# Mutating a nanobody against a RelE/ParE family toxin

The target is a type II toxin-antitoxin system RelE/ParE family toxin from Prosthecobacter sp., possibly a single domain of it.

Target sequence: MTPITWDDEAKCELNCSALYLAKRGGRELGERFLKEVETAVAGAGNDPARHRKFRRDARKVRVERFPYHVVYWHDEADGSIHIVAIAHTSREPDYWRERVPN

Starting nanobody: QVQLVESGGGSVQPGGSLRLSCVVSGYAGKLKAAGWFRQVPGKGLEWVSGILLTLEVAYYADSVKGRFTISQDNAKNTVYLQMNSLKPEDTAMYYCAASSGEFIGLDDFDYWGKGTQVTVSS

Predicted starting complex, target first:
Amino acid sequence: MTPITWDDEAKCELNCSALYLAKRGGRELGERFLKEVETAVAGAGNDPARHRKFRRDARKVRVERFPYHVVYWHDEADGSIHIVAIAHTSREPDYWRERVPN
Amino acid sequence: QVQLVESGGGSVQPGGSLRLSCVVSGYAGKLKAAGWFRQVPGKGLEWVSGILLTLEVAYYADSVKGRFTISQDNAKNTVYLQMNSLKPEDTAMYYCAASSGEFIGLDDFDYWGKGTQVTVSS
Repeated sequence: MTPITWDDEAKCELNCSALYLAKRGGRELGERFLKEVETAVAGAGNDPARHRKFRRDARKVRVERFPYHVVYWHDEADGSIHIVAIAHTSREPDYWRERVPN
Repeated sequence: QVQLVESGGGSVQPGGSLRLSCVVSGYAGKLKAAGWFRQVPGKGLEWVSGILLTLEVAYYADSVKGRFTISQDNAKNTVYLQMNSLKPEDTAMYYCAASSGEFIGLDDFDYWGKGTQVTVSS
């Protein structure tokens, strides 16, 4: 399986977004968000090159039915992916740019 | 019957290390989250660390960040807490908890162990 690592800020974004959604729309909404993040991350891990590079060599995959993307960087040397951000679509397009390895 | 069994507690001098283990048995489904809590006599339960098991994302209370590491071994159905640079204020009963729900930081853990004592003193 593809090794997956997480930027510390991306971990914070994951937890904060899930808690925000649960607080505003109920626990079930937060749980659905995390499930869709799981699906998006698994998709990136199964085919890291499927999504085109867009900024700073990073790639993104949509969190289905939520206004978020999983932003990731693919280390082609060892095949791993690094989760750079759990980015709300209203944020500046590359606010996470300093998190990208290299 | 779901059972969580902690082990690895004991006495250690300040600056020392311990590794706690939590073995999960009897669960037919998929657990989504696991964590460690601690309790000092006369005080409430304090969250220490948690992990989202599917995503493998770990979180820590500020008081232990950089010193403690939570991890999992899915083949053994075991969650670990590696505790380094231990301080007297880390003295507490440590409890393993697990949940079928996804959230860390919500107090909705379904299953609890009986605890293992950690004592840090000179």

The site is mostly helical. The binder's CDR2 loop covers a nonpolar patch around target W6, L14, V37 and V41. Its CDR3 loop lies against target A18, A22, G30 and L34, bordered by the charged R27, E31, K35 and E38.

Numbering is sequential along each chain, with no antibody scheme, and all mutations are in the binder. Each design is built on the baseline, the best sequence so far, and compared with it. Structures and binding effects alike are model predictions, so experiments might disagree.

## Design 1

Q: Binder Y59 touches target K11 and N15, E102 sits near the like-charged target E38, and F103 covers the patch around target A18 and L34. What does Y59F+E102R+F103I do?

A: The modelled interface improves, and this becomes the baseline. R102 forms salt bridges with target E31 and E38, I103 occupies much the same patch, and F59 loses a hydrogen bond to the target K11 backbone. Turning repulsion into attraction probably contributes, though no mutation is isolated here.

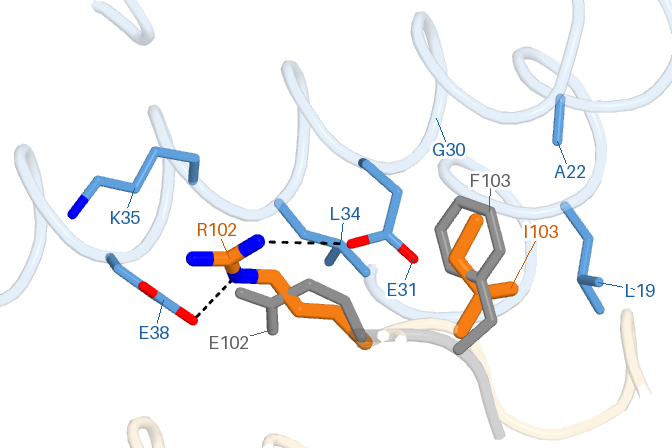
F103I and E102R near target L19, E31, L34 and E38, with old side chains gray, new ones orange and target residues blue. In every panel, a dashed line is a polar contact in that particular model; a bond that most other predictions lack is treated as absent in the text.

## Design 2

Q: Binder I103 contacts target A18, L19, G30, E31 and L34, while G105 grazes L19. How does I103S+G105K fare?

A: It is expected to hurt badly. The binder shifts, S103 only brushes target R27, and K105 finds no lasting partner. Serine is probably too small and polar for this patch.

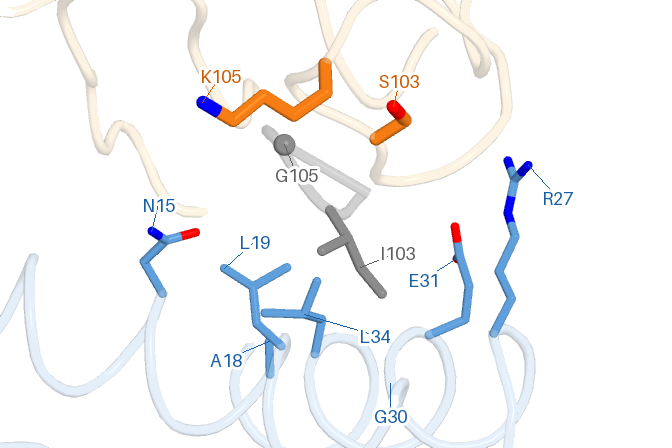
I103S and G105K with target A18, L19, R27 and L34.

## Design 3

Q: Binder R102 pairs with both target E31 and E38. What follows from R102K?

A: The mutation is predicted to destabilize the complex greatly. Lysine keeps target L34 and E38 but loses the salt bridge and backbone hydrogen bond to E31. Arginine's longer reach and broader charged group apparently let it span both glutamates.

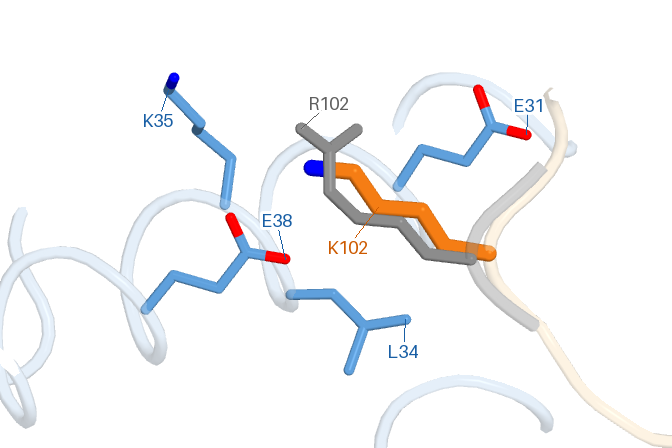
R102K beside target E31, L34, K35 and E38.

## Design 4

Q: Binder T54 touches target E38, R102 bridges target E31 and E38, and L106 meets target L19, A22 and R27. What about T54H+R102K+L106M?

A: The modelled interface deteriorates sharply. H54 hardly reaches target E38, K102 again loses E31, and M106 retains only A22. R102K is costly alone, so the other mutations' share is unclear.

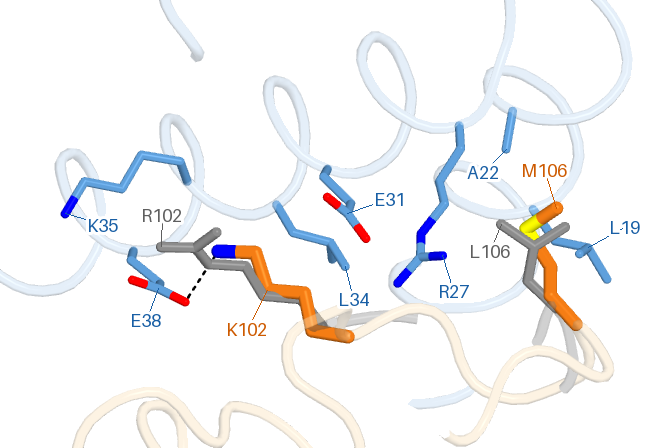
R102K and L106M with target L19, A22, E31 and E38.

## Design 5

Q: Binder A58 skims target K11, and L106 rests against target L19, A22 and R27. What does A58P+L106R change?

A: The pair is expected to hurt. P58 stays marginal, while R106 holds no consistent contact. A positive charge may be ill suited to a partly nonpolar spot beside target R27.

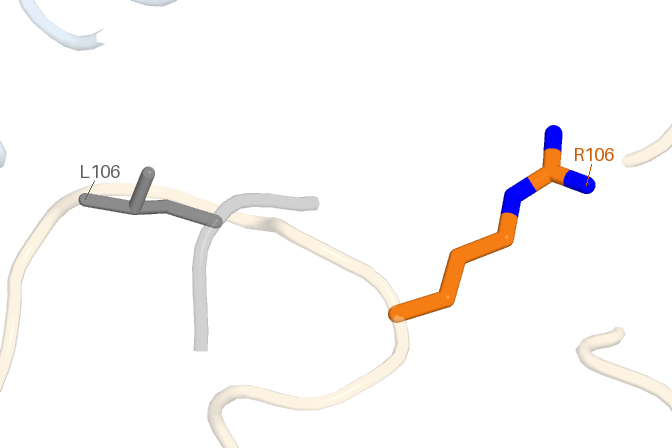
L106R, with the old binder laid onto the new pose and no target residue close enough to draw.

## Design 6

Q: Binder A58 grazes target K11, F59 contacts target K11 and N15, and I103 covers the target's A18 patch. How does A58V+F59V+I103Q do?

A: It is predicted to destabilize the complex severely. No reliable binding geometry emerges, so contacts cannot explain the result, though polar glutamine may fit that patch poorly.

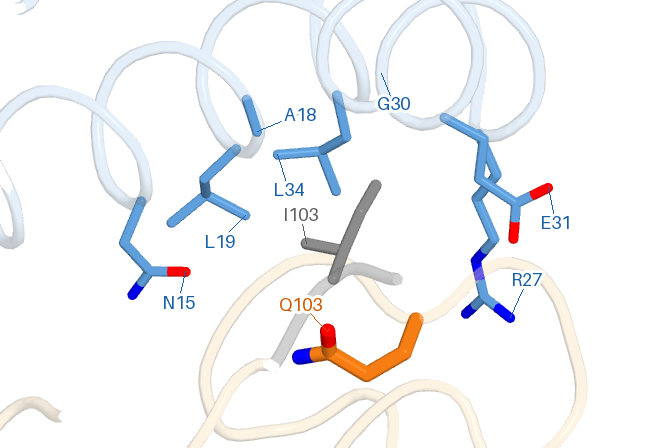
I103Q among target A18, L19, G30 and L34.

## Design 7

Q: Binder L55 nestles against target W6, L14, E38 and V41, and D107 forms a salt bridge with target R27. What happens with L55D+D107N?

A: The modelled interface deteriorates greatly, leaving the binder's placement uncertain. Plausible causes are an aspartate on a nonpolar patch beside target E38 and the removal of the charge facing R27.

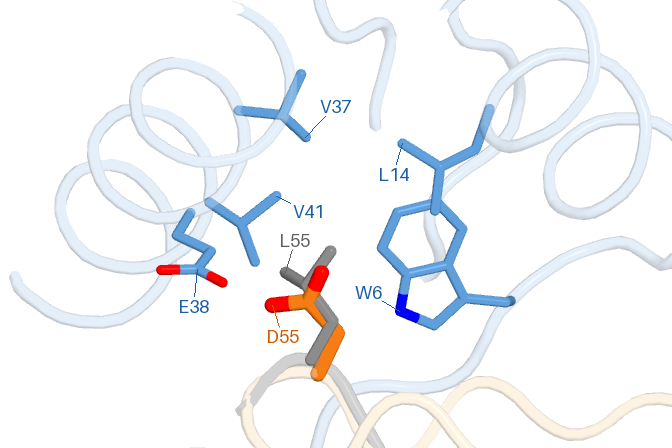
L55D laid onto the earlier pose, near target W6, E38 and V41.

## Design 8

Q: Binder A58 has only a glancing contact with target K11, and I103 sits on the target's A18 patch. What does A58T+I103F bring?

A: It is predicted to stabilize the complex, and both mutations join the baseline. T58 hydrogen-bonds to target K11 through backbone and side chain, and F103 extends to target R27. Binder L55 also gains a backbone hydrogen bond to target W6, and D108 a salt bridge with R27. Either the hydroxyl or the broader ring could be responsible.

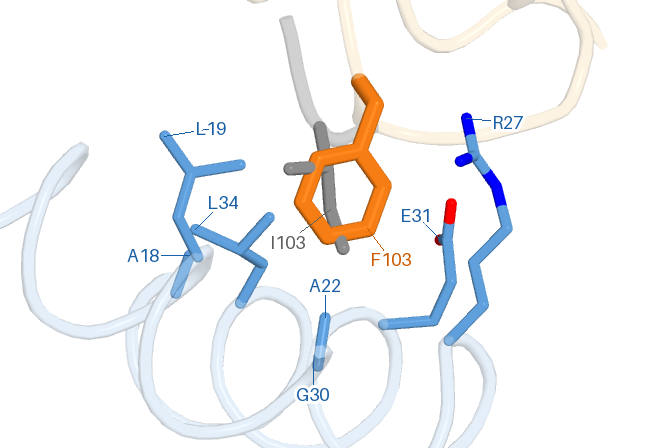
I103F with target A18, L19, R27 and L34.

## Design 9

Q: Binder L55 bonds through its backbone to target W6, R102 pairs with target E31 and E38, and D108 with target R27. What comes of L55P+R102Q+D108W?

A: This is expected to hurt greatly, and no trustworthy pose results. Removing the salt-bridging charges is a likely cause, as is proline's constrained backbone, which cannot donate a hydrogen bond.

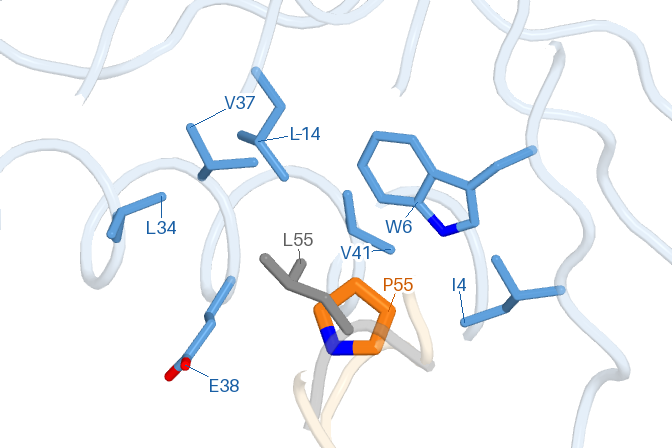
L55P laid onto the earlier pose, near target W6, V37 and V41.

## Design 10

Q: Binder L55 and V57 both touch target W6, while R102 spans target E31 and E38. How does L55V+V57F+R102K turn out?

A: The modelled interface deteriorates markedly, with no dependable pose to inspect. R102K might suffice to explain this, so the changes around target W6 cannot be judged separately.

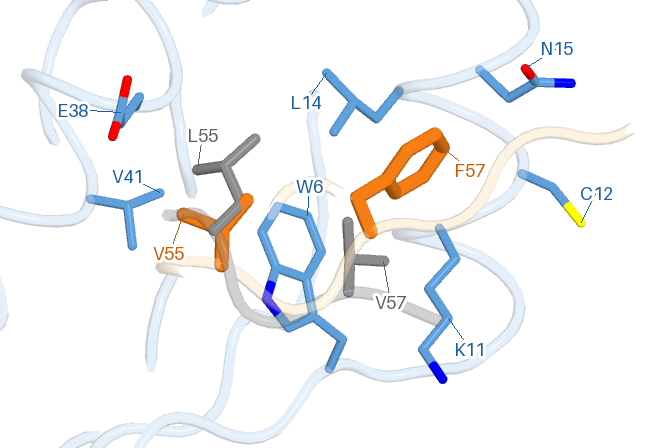
L55V and V57F around target W6, K11, L14 and V41.

## Design 11

Q: Binder E56 lightly brushes target I4 and W6. What is the effect of E56R?

A: It is expected to help and enters the baseline. R56 lies against target M1 and I4 and hydrogen-bonds to the T2 backbone. Its length and hydrogen-bond donors probably let it engage the target's N-terminal segment.

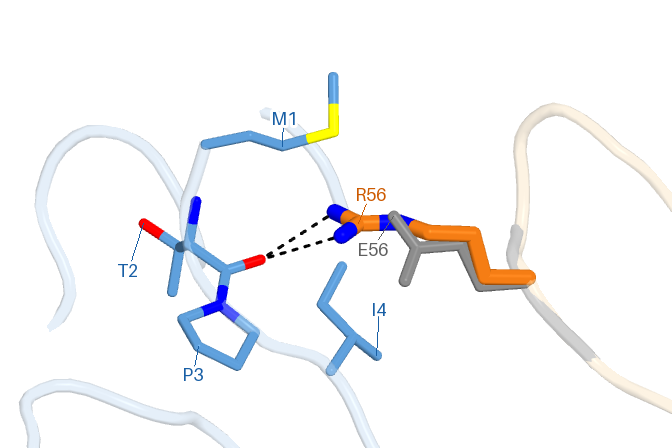
E56R beside target M1, T2, P3 and I4.

## Design 12

Q: Binder R56 bonds to target T2, R102 to target E31 and E38, and D108 to target R27. What does R56M+R102Y+D108Y do?

A: The combination is predicted to destabilize the complex. Packing largely survives and Y102 hydrogen-bonds to target E38, but the T2 bond and the salt bridges from binder positions 102 and 108 disappear. Packing seems an incomplete substitute, even with binder K32 now pairing with target E38.

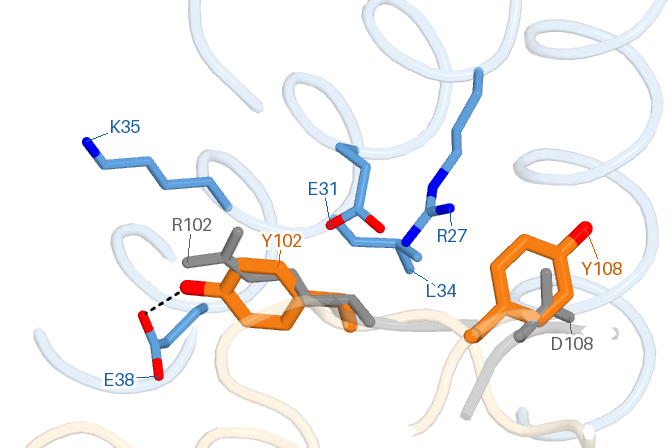
R102Y and D108Y with target R27, E31 and E38.

## Design 13

Q: Binder T54 leans on target E38. What happens with T54S?

A: The modelled interface is essentially unchanged, and the baseline keeps threonine. Serine makes the same contact, suggesting that the methyl group adds little.

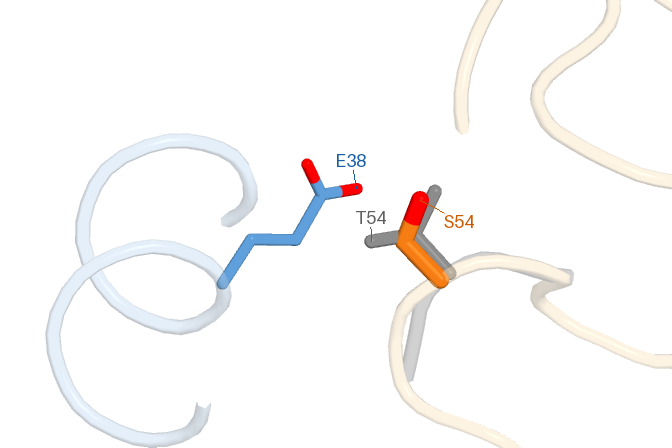
T54S next to target E38.

## Design 14

Q: Binder L52 grazes target L14, and L55 contacts target W6, V37, E38 and V41. How does L52E+L55G fare?

A: It is expected to hurt severely, and the binder cannot be placed reliably. Glycine leaves no side chain to cover the target's W6 patch, a plausible cause, although the new charge near L14 may contribute.

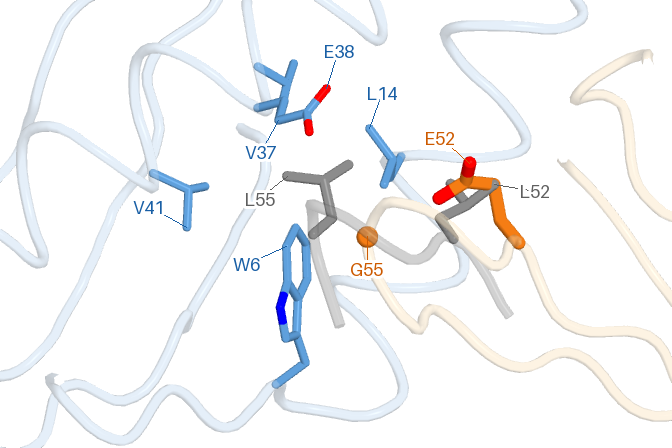
L55G and L52E with target W6, L14, V37 and V41.

## Design 15

Q: Binder L55 occupies the target's W6 patch, R56 its N-terminal segment and F103 its A18 patch. What about L55Y+R56D+F103Q?

A: These mutations are predicted to destabilize the complex strongly. Without a credible pose, the effects of added bulk, reversed charge and a lost ring cannot be told apart.

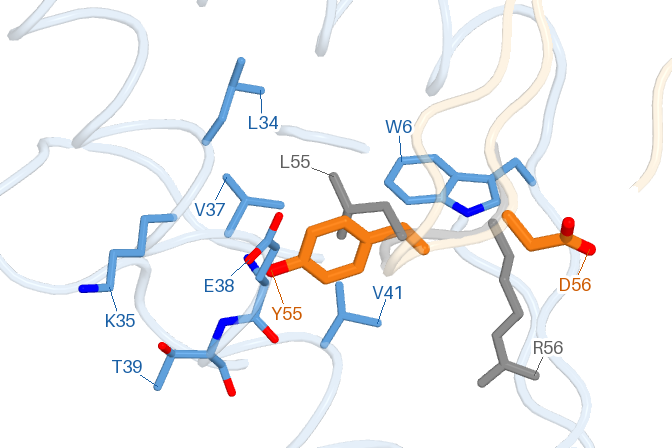
L55Y and R56D laid onto the earlier pose, near target W6, E38 and V41.

## Design 16

Q: Binder R56 engages target M1, T2 and I4, and R102 pairs with target E31 and E38. What follows from R56L+R102W?

A: The modelled interface deteriorates steeply. L56 merely skims target W6, while W102 keeps much of the packing but forms no salt bridges. Both losses probably matter.

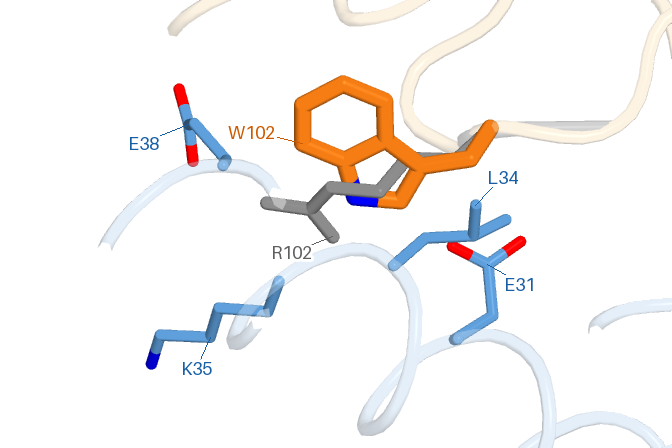
R102W against target E31, L34, K35 and E38.

## Design 17

Q: Binder R102 lies along target L34 and K35, bridging E31 and E38. What does R102E, a return to the starting residue, do?

A: The reversal is expected to hurt greatly. E102 keeps target L34 but puts a negative charge near E38, and binder F103 loses target E31. This single change supports the inference that complementary charge matters here.

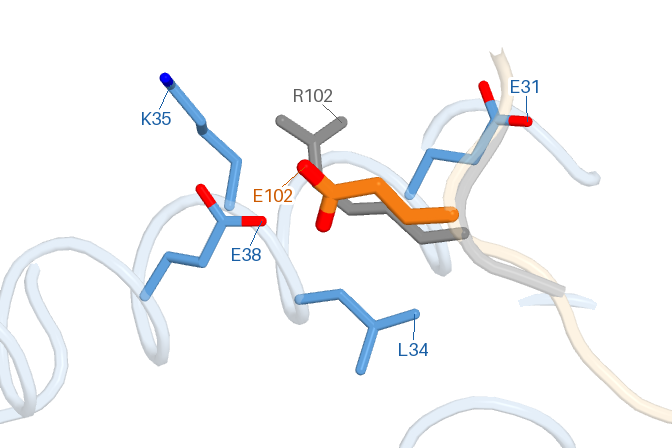
R102E near target E31, L34, K35 and E38.

## Design 18

Q: Binder V57 contacts target W6 and K11. How does V57T turn out?

A: It is predicted to destabilize the complex substantially. T57 retains only target W6, and binder F59 loses target N15. Threonine is about valine's size, so placing a hydroxyl in nonpolar surroundings is the likely cost.

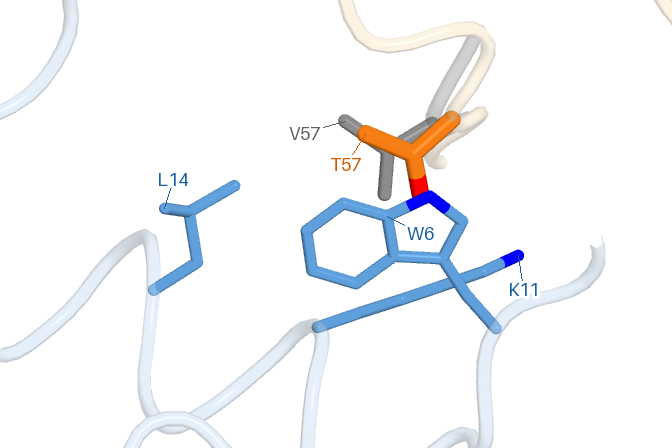
V57T beside target W6, K11 and L14.

## Design 19

Q: Binder F59 rests on target K11 and N15, and F103 spreads across the target's A18 patch. What does F59I+F103V change?

A: The modelled interface deteriorates heavily. I59 has no persistent partner and V103 just reaches target L34, although binder I104 picks up target L19 and G30. The smaller, branched side chains probably cannot cover what the rings do.

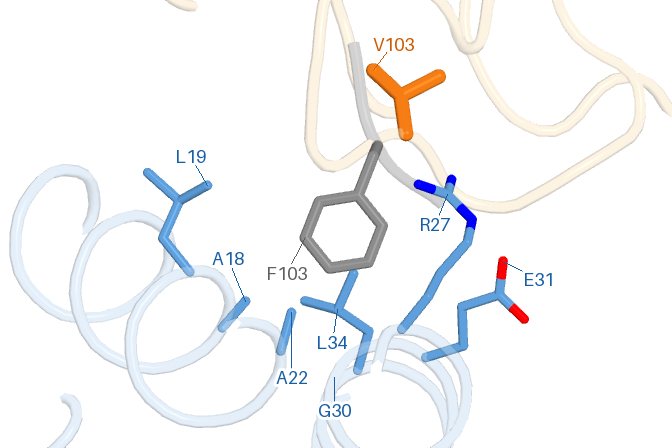
F103V among target A18, L19, G30 and L34.

## The resulting nanobody

The best overall is design 11, carrying E56R+A58T+Y59F+E102R, with F103 restored. Its modelled interface is greatly improved over the start, and its pose is predicted with confidence.

Final sequence: QVQLVESGGGSVQPGGSLRLSCVVSGYAGKLKAAGWFRQVPGKGLEWVSGILLTLRVTFYADSVKGRFTISQDNAKNTVYLQMNSLKPEDTAMYYCAASSGRFIGLDDFDYWGKGTQVTVSS

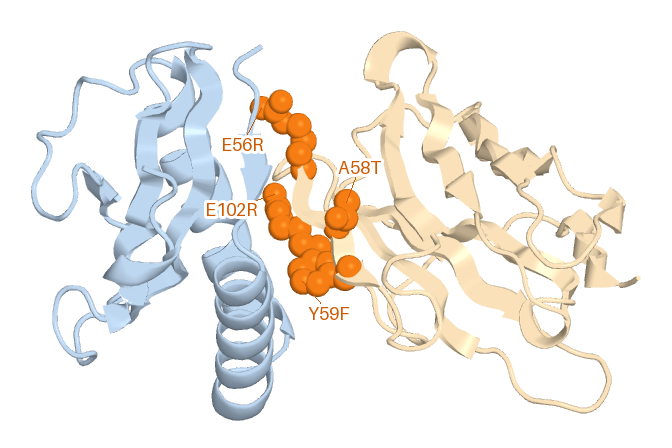
The whole final complex, with the target pale blue, the binder pale orange and side chains that differ from the start as orange spheres.

## What this target wants

In CDR3, the predictions favor arginine at binder position 102, spanning target E31 and E38. They also favor a large hydrophobic residue at 103 over the target's A18 patch, with phenylalanine in the best design. Binder D108 pairs with target R27, though it is never tested alone.

In CDR2, they favor arginine at 56 for the target's N-terminal segment and nonpolar valine at 57 against target W6. Binder L55 on the same patch, and T58 and F59 by target K11, are supported only by combined mutations. Position 54 accepts threonine or serine.

The predictions argue most directly against lysine or glutamate at binder position 102 and threonine at 57. Combined mutations also caution against replacing L55 or putting a small or polar residue at 103.